# Design review: an antibody Fv against a hemerythrin-like domain

Target, a hemerythrin-like domain-containing protein from Oxalobacteraceae: MQAVKWSPEMSVGVAAMDDAHRALLEELSRLGAAPDDQFATGFLALIAAVERDFRNEEELMEQIDFPALRCHREQHARALSGLHHVAPRVMRGDLAAGREAAKLLPQWFLVHLSTMDVALAAALDAAGLLTQ

Starting Fv: VH: DVQLQESGPSLVKPSQTLSLTCSVTGDSITNNDWSWIRKFPGNRLEYMGYVFSDDFIFYNPSLKSRISITRDTSKNQYYLDLNSVTTEDTATYYCANFLGEYWGQGTLVTVSA VL: DIVLTQSPATLSVTPGNSVSLSCRASQSVIQLLHWYQQKSHESPRLLIKFVDDLESGIPSRFSGSGSGTDFTLSINSVETEDFGMYFCQQLGNQLSTFGGGTKLEIK

Computed backbone of the complex, before any changes:
Amino acid sequence: MQAVKWSPEMSVGVAAMDDAHRALLEELSRLGAAPDDQFATGFLALIAAVERDFRNEEELMEQIDFPALRCHREQHARALSGLHHVAPRVMRGDLAAGREAAKLLPQWFLVHLSTMDVALAAALDAAGLLTQ
Amino acid sequence: DVQLQESGPSLVKPSQTLSLTCSVTGDSITNNDWSWIRKFPGNRLEYMGYVFSDDFIFYNPSLKSRISITRDTSKNQYYLDLNSVTTEDTATYYCANFLGEYWGQGTLVTVSA
Amino acid sequence: DIVLTQSPATLSVTPGNSVSLSCRASQSVIQLLHWYQQKSHESPRLLIKFVDDLESGIPSRFSGSGSGTDFTLSINSVETEDFGMYFCQQLGNQLSTFGGGTKLEIK
């Protein structure tokens, strides 16, 4: 159950995506170390980081008319829906639900990165946008 | 509990299409991501491809021109079609969810004239 | 393709002793590495996911460790039911691949 930390091997070669992924993993690490009296605030900060990462990716997909945009958006929407479902429980003091979500999200992220985000990066490369 | 079972022919002739069905019980296939894996004689495992619940699909490039993975949510089944088989496609075929938590029993398919 | 090299190919052990099985990846798999057990005439059984996350229902004598390209499955105090094949799988690339396996057998 080791924390997921950013490493260069997670790079997809798109600076905007890499920066957002790094920021997301930093928020997850901070939240995992947060004491109970700071957890609810940290959980809301995590949701904001996830929303920013997903918006950046969807904007890139729109720029190239990415064929799998709909599927990518659905996966993003499901992850956000799960976090937003848990947030009221955390705000009422059910921190166990929030800590469970914060443990599962890194696993979801690694799968999302290695499958859907890699496919997006390859399409950006084919369109000549990878170095931007 | 989630259970998977492969079904289909055990013998297929070269140049034909191998078609397999994975029947899923204990949960809806819309609640998971699904894959096909095969094991050759000699214990080598090969990942064939997957379909996610949102219809995101990936195929092994070595099979890309020959493979199709589809699903039917009304029957709670997903499928493998492998076209133009040769004797090198003889293997035990498994259905499994993407994360490998659930596997079918495996079905041996022999490609022989 | 990411090549996973498992060693040793065969490991003979007396029940009660502990063993470690190695899986080395040709490039980083970013913690997307799973371990399976497969006994004769059975389908693979997931033991460890994401390097070190023990699957529900798997005995605690199994553990995983490693990072980057070097990964280890450890079995503390091997039992007779543990004999069989062990495979690693990486999912850190769009194309998932498996190692060639390690056969754990009675000494």

The site was largely helical. Target L110, V111, S114, T115, M116, V118 and A119 formed its middle, with E9, M10 and the N-terminus on the light chain (LC) side and C71 and R78 on the heavy chain (HC) side. Residues marked HC or LC belong to the binder, and numbering is sequential along each chain rather than by an antibody scheme.

Nothing was measured: all structures and effects on binding were predicted by a model. Each step mutated the parent, meaning the best design so far, and was compared with it.

## The flanks near E9 and C71

Step 1 changed G to Q at LC position 92, in CDR-L3, where the glycine only grazed target S114. The predicted verdict was an improved binder, and it became the parent. The glutamine brushed E9 and S114. Elsewhere, HC F98 gained packing on T115, and HC S53 and HC F56 on C71, while HC S53 lost its hydrogen bond to R78 and HC D54 left C71. The benefit may have come from this resettling, since the glutamine itself touched so little.

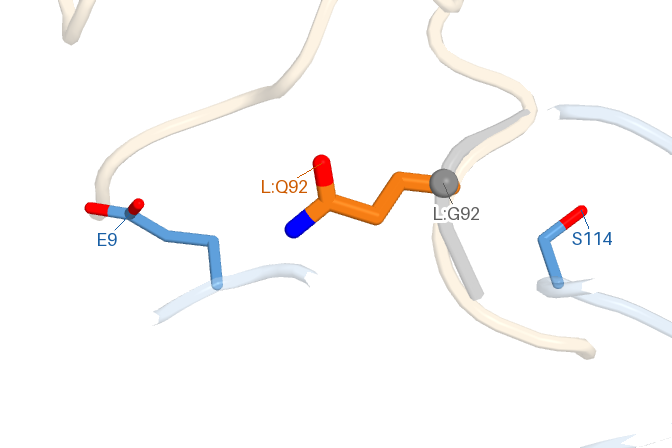
G to Q at LC position 92 beside target E9 and S114, with the old side chain gray, the new one orange and target residues blue. Here and below, any dashes link polar atoms that lie close in one sampled model; only those that persist from model to model count as bonds in the text.

Step 2 changed S to N at HC position 53, a CDR-H2 residue resting on target C71. As far as predicted binding went, the mutation was neutral, and the parent stayed. The asparagine hydrogen-bonded to E74, and HC D54 packed on R70 and C71 but also came near E74. Repulsion between those acids may have offset the new bond.

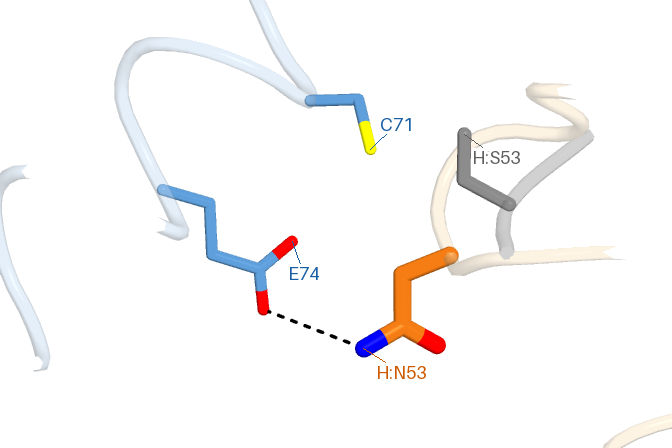
S to N at HC position 53, with target C71 and E74.

## The light chain along Q107 to V118

Step 3 combined D to G at LC position 53 with N to I at LC position 93. The aspartate, in CDR-L2, had formed a salt bridge with target K103 and a hydrogen bond to Q107, while the asparagine, in CDR-L3, had barely reached S114. Under these mutations the interface was expected to become much weaker, and they were dropped. The variant could not be placed on the target with confidence. Losing the carboxylate was a plausible cause, but neither mutation was tried alone.

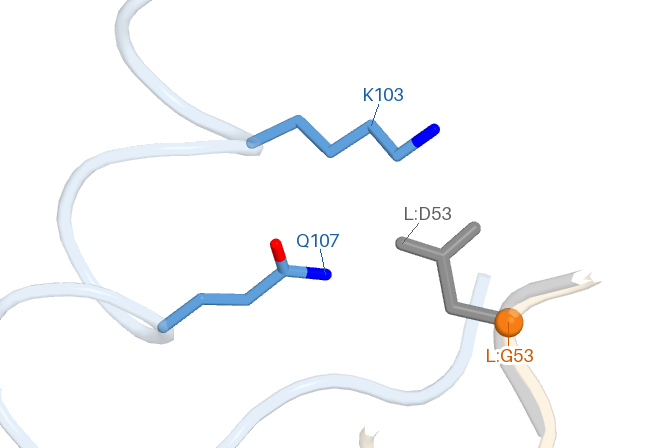
D to G at LC position 53, laid onto the parent's pose, with target K103 and Q107.

Step 4 changed L to F at LC position 32, in CDR-L1, where the leucine lay against target L110 and V111. The mutation seemed to hurt predicted binding badly and was not kept. No reliable binding pose emerged. A rigid ring probably needed more room than this spot against the helix offered.

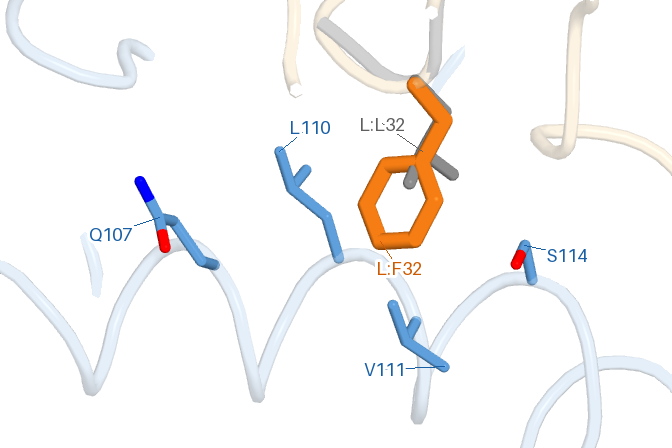
L to F at LC position 32, laid onto the parent's pose, with target Q107, L110, V111 and S114.

Step 5 changed I to Y at LC position 30, a CDR-L1 residue nestled among target E9, M10 and L110. The computed verdict was a severely impaired binder, so the isoleucine stayed. Again the model found no convincing complex. A compact aliphatic group could sit between these two stretches of the target, where a long aromatic one likely crowded them.

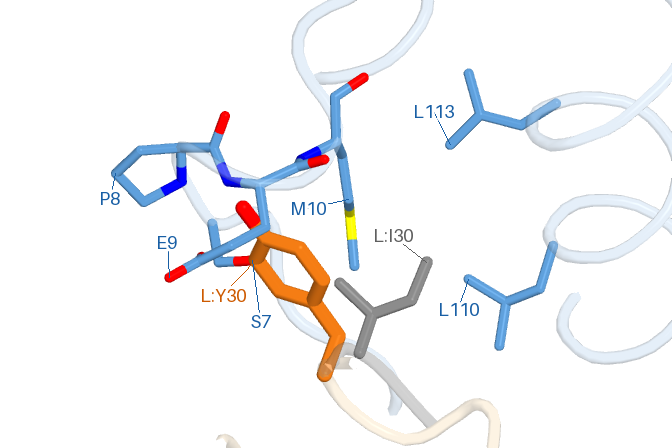
I to Y at LC position 30, laid onto the parent's pose, with target S7, P8, E9, M10, L110 and L113.

Step 6 changed L to P at LC position 95, a CDR-L3 residue with no consistent target contact. For predicted binding this was strongly detrimental, and it was discarded. The proline made no steady contact either, but the pose moved: HC Y50 came off T115, and HC S53 and HC F56 came off C71. Proline restricts the backbone and may have reshaped the loop where the two chains meet.

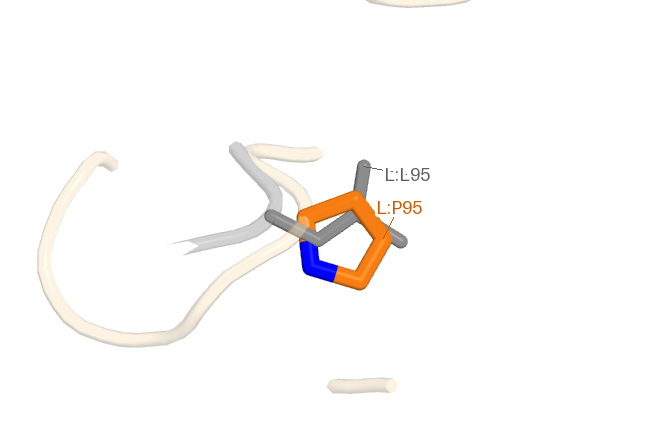
L to P at LC position 95, with the parent laid onto the new pose.

Step 7 changed Q to T at LC position 94, in CDR-L3, where the glutamine hydrogen-bonded to the backbone of target T115. The modelled interface became far weaker, and the parent was retained. The variant had no dependable pose. Threonine is shorter and branches close to the backbone, so it may have lacked the reach or disturbed the loop.

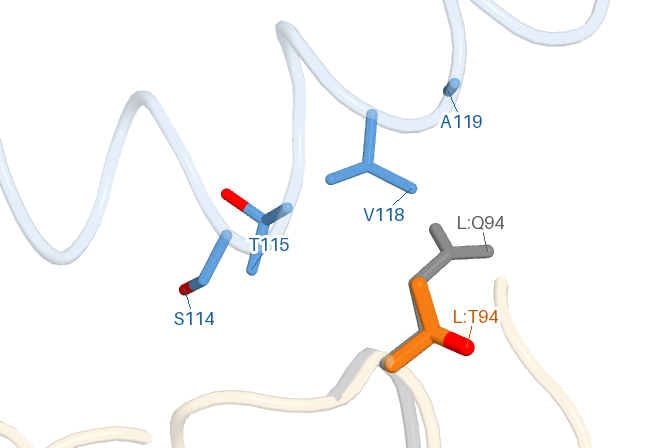
Q to T at LC position 94, laid onto the parent's pose, with target S114, T115, V118 and A119.

## The rim of the interface

Step 8 made three mutations: D to E at HC position 54, Q to Y at LC position 92 and S to V at LC position 96. Only the glutamine had regularly met the target, lightly, at E9 and S114. Together they seemed to help predicted binding, and all three entered the parent. The tyrosine packed on E9 and hydrogen-bonded to its backbone, while the other two still lacked steady contacts. LC D53 gained packing on M1, whereas HC Y50 left T115, LC I30 left L110, and LC S28 lost a hydrogen bond to E9. The tyrosine offered the most visible explanation, but the credit could not be divided.

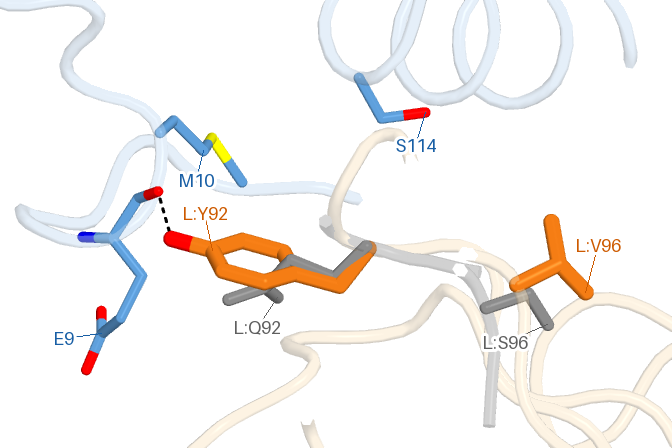
Q to Y at LC position 92 and S to V at LC position 96, with target E9, M10 and S114.

Step 9 changed T to M at HC position 30, in CDR-H1, which only skimmed target R78. The prediction was an equivalent binder, and the parent stood. The methionine touched R78 just as faintly, suggesting that the extra hydrophobic length found nothing to cover.

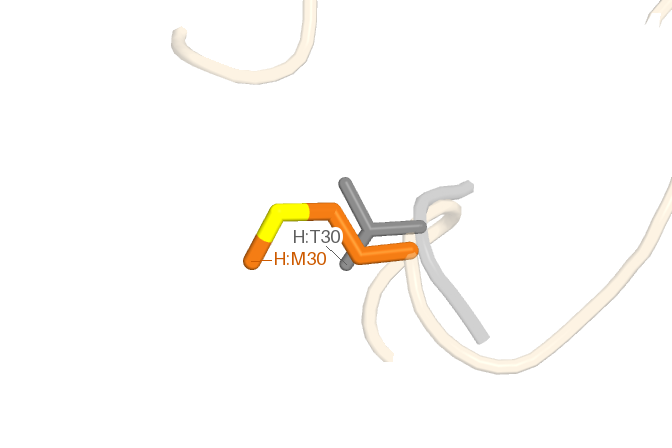
T to M at HC position 30, with no target residue close enough to be drawn.

Step 10 changed S to A at HC position 53, the serine on target C71. In terms of computed binding this was neutral, and it was not adopted. The alanine kept that packing, and HC D55 gained packing and a hydrogen bond with C71, at the backbone in the latter case. LC Q31 left V4, and LC Q94 lost its bond to T115. With asparagine also tolerated, the serine hydroxyl appeared dispensable.

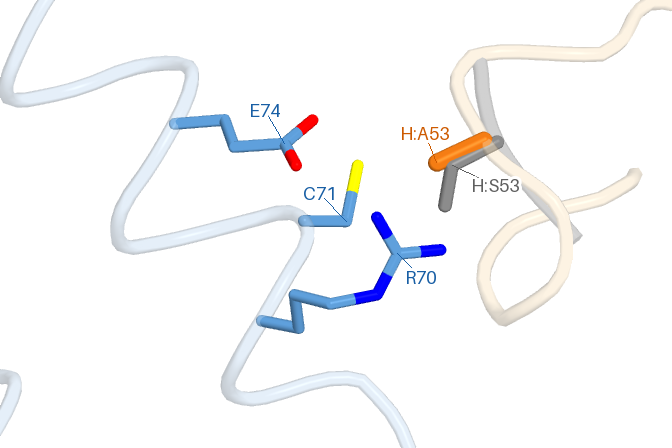
S to A at HC position 53, with target R70, C71 and E74.

Step 11 changed S to Q at LC position 28, a CDR-L1 residue lying against target E9. The interface was predicted to be neither stronger nor weaker, so the serine stayed. The glutamine also packed on E9, while LC I30 regained L110 and LC D53 formed a salt bridge with K103, to no net advantage. This edge position probably had room for either polar side chain.

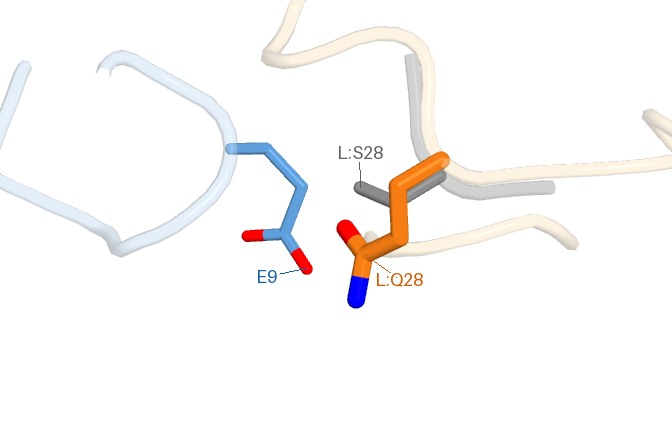
S to Q at LC position 28, with target E9.

## The heavy chain around T115

Step 12 changed F to W at HC position 98, the CDR-H3 residue covering target V111 and T115. In the model this seemed to hurt binding greatly, and it was rejected. The tryptophan touched the same residues, but LC L32 came off V111 and LC Y92 off E9, while LC Q31 and LC D52 gained packing on Q2. The larger ring may have pushed the neighboring light chain out of its fit.

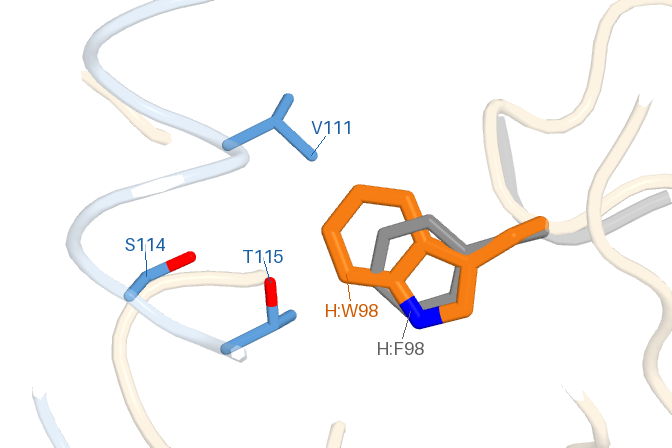
F to W at HC position 98, with target V111, S114 and T115.

Step 13 changed F to Y at HC position 56, in CDR-H2, whose ring spanned target A68, C71, T115, M116 and A119. The modelled verdict was an equivalent binder, leaving the parent in place. The tyrosine hydrogen-bonded to the T115 backbone and kept its other packing except on A68 and A119. The HC T30 backbone gained a bond to R78, and LC Q94 lost its bond to T115. These gains and losses apparently balanced.

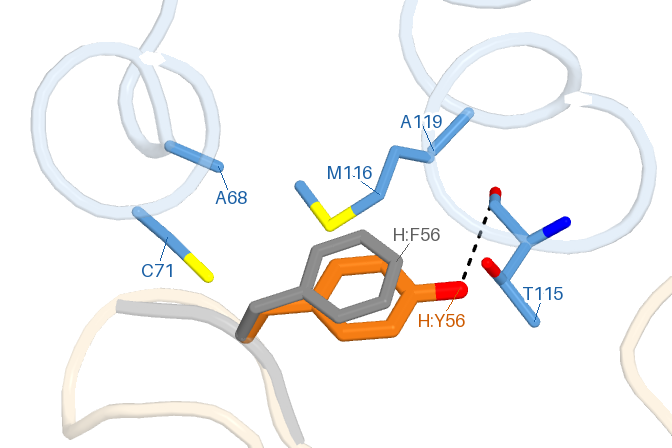
F to Y at HC position 56, with target A68, C71, T115, M116 and A119.

Step 14 changed F to V at HC position 58, a CDR-H2 residue without a lasting target contact. For predicted binding the mutation was beneficial, and it was carried forward. The valine also stayed off the target, but HC F52 gained packing on C71 and Q75, and the LC N93 backbone hydrogen-bonded to S114. Removing a bulky ring behind the contact surface may have let nearby loops settle.

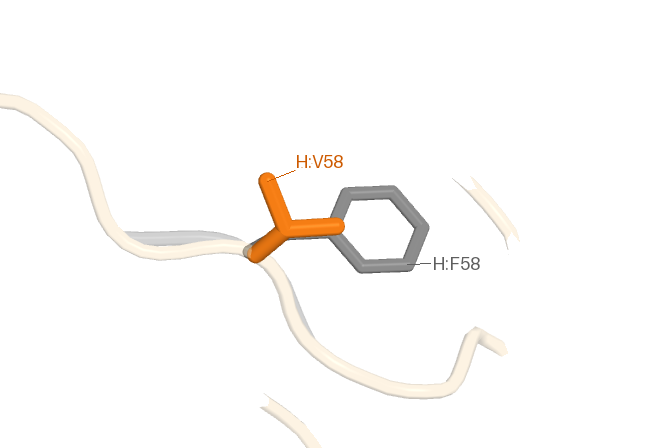
F to V at HC position 58, with no target residue close enough to be drawn.

## The region around S114 and the residues behind it

Step 15 paired L to N at LC position 32 with Y to R at LC position 92. The leucine had packed on target L110 and V111, and the tyrosine had lain on E9 and bonded to its backbone. Under the pair, the interface was predicted to become stronger, and this variant became the parent. The asparagine packed on L110 and hydrogen-bonded to both its backbone and S114, whereas the arginine only brushed E9 and S114. LC F50 gained packing on L110, LC L91 gained it on V111, and LC S28 bonded to E9. Hydrogen bonds from LC L91 and LC N93 to S114, and from LC Q94 to T115, disappeared.

Asparagine is near leucine in size and can satisfy polar groups, which might explain why it fitted where phenylalanine had not, though its effect was not separated from the arginine's.

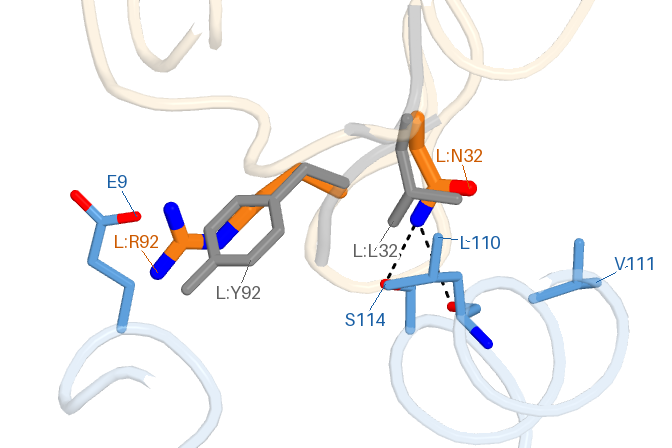
L to N at LC position 32 and Y to R at LC position 92, with target E9, L110, V111 and S114.

Step 16 combined V to Y at HC position 58 with V to S at LC position 96, neither of which had steady contact with the target. The pair seemed to hurt predicted binding and was set aside. The new residues also stayed clear of the target, but LC N32 lost its L110 packing and S114 bond, and LC L91 left V111. HC F56 gained packing on A68, and the LC L91 backbone bonded to S114 again. The result fitted an indirect cost of bulk at HC position 58, although restoring the serine could equally have been responsible.

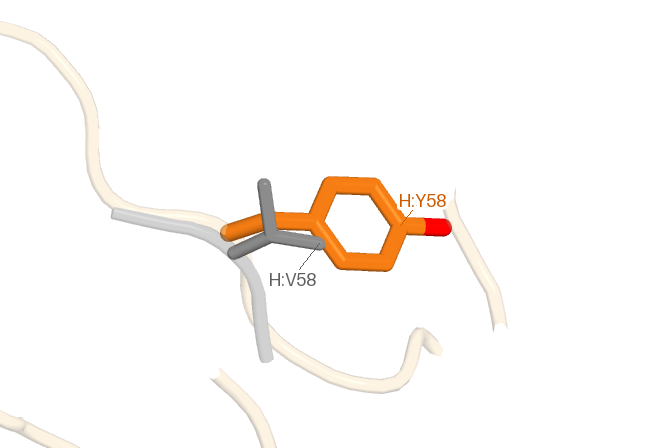
V to Y at HC position 58, with no target residue close enough to be drawn.

## What the target favored

The best design overall came from step 15: VH: DVQLQESGPSLVKPSQTLSLTCSVTGDSITNNDWSWIRKFPGNRLEYMGYVFSEDFIVYNPSLKSRISITRDTSKNQYYLDLNSVTTEDTATYYCANFLGEYWGQGTLVTVSA VL: DIVLTQSPATLSVTPGNSVSLSCRASQSVIQNLHWYQQKSHESPRLLIKFVDDLESGIPSRFSGSGSGTDFTLSINSVETEDFGMYFCQQLRNQLVTFGGGTKLEIK

Relative to the start, it carried D to E at HC position 54, F to V at HC position 58, L to N at LC position 32, G to R at LC position 92 and S to V at LC position 96. It was predicted to bind far better, and its interface was modelled with confidence.

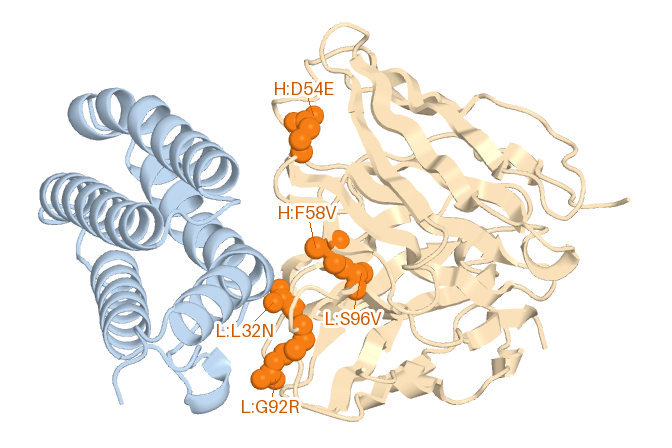
The whole final complex, with the target pale blue, the binder pale orange and side chains that differ from the start as orange spheres.

The predictions favored closely fitted side chains along target L110 to A119. HC F98 and LC L91 covered V111, LC F50 lay on Q107, L110 and V111, and HC F52 and HC F56 linked C71 to T115 and M116. Phenylalanine suited HC position 98, and either phenylalanine or tyrosine served at HC position 56. LC position 30 favored compact isoleucine against E9 and M10. LC position 32 accepted leucine or, alongside LC R92, an asparagine bonding to L110 and S114.

Polar contacts ringed this core. Glutamine was favored at LC position 94, on T115 and V118, though its bond to T115 could be lost without evident penalty. LC D53, bonded to Q107, looked worth keeping. HC D33 and HC D55 formed salt bridges with R78 and R70 but were never varied. LC positions 28 and 92 and HC positions 30 and 53 tolerated substitution, and behind the surface valine was favored at HC position 58 and, less certainly, at LC position 96.

The predictions argued against aromatic rings at LC positions 30 and 32, tryptophan at HC position 98, threonine at LC position 94, proline at LC position 95, and glycine at LC position 53 combined with isoleucine at LC position 93.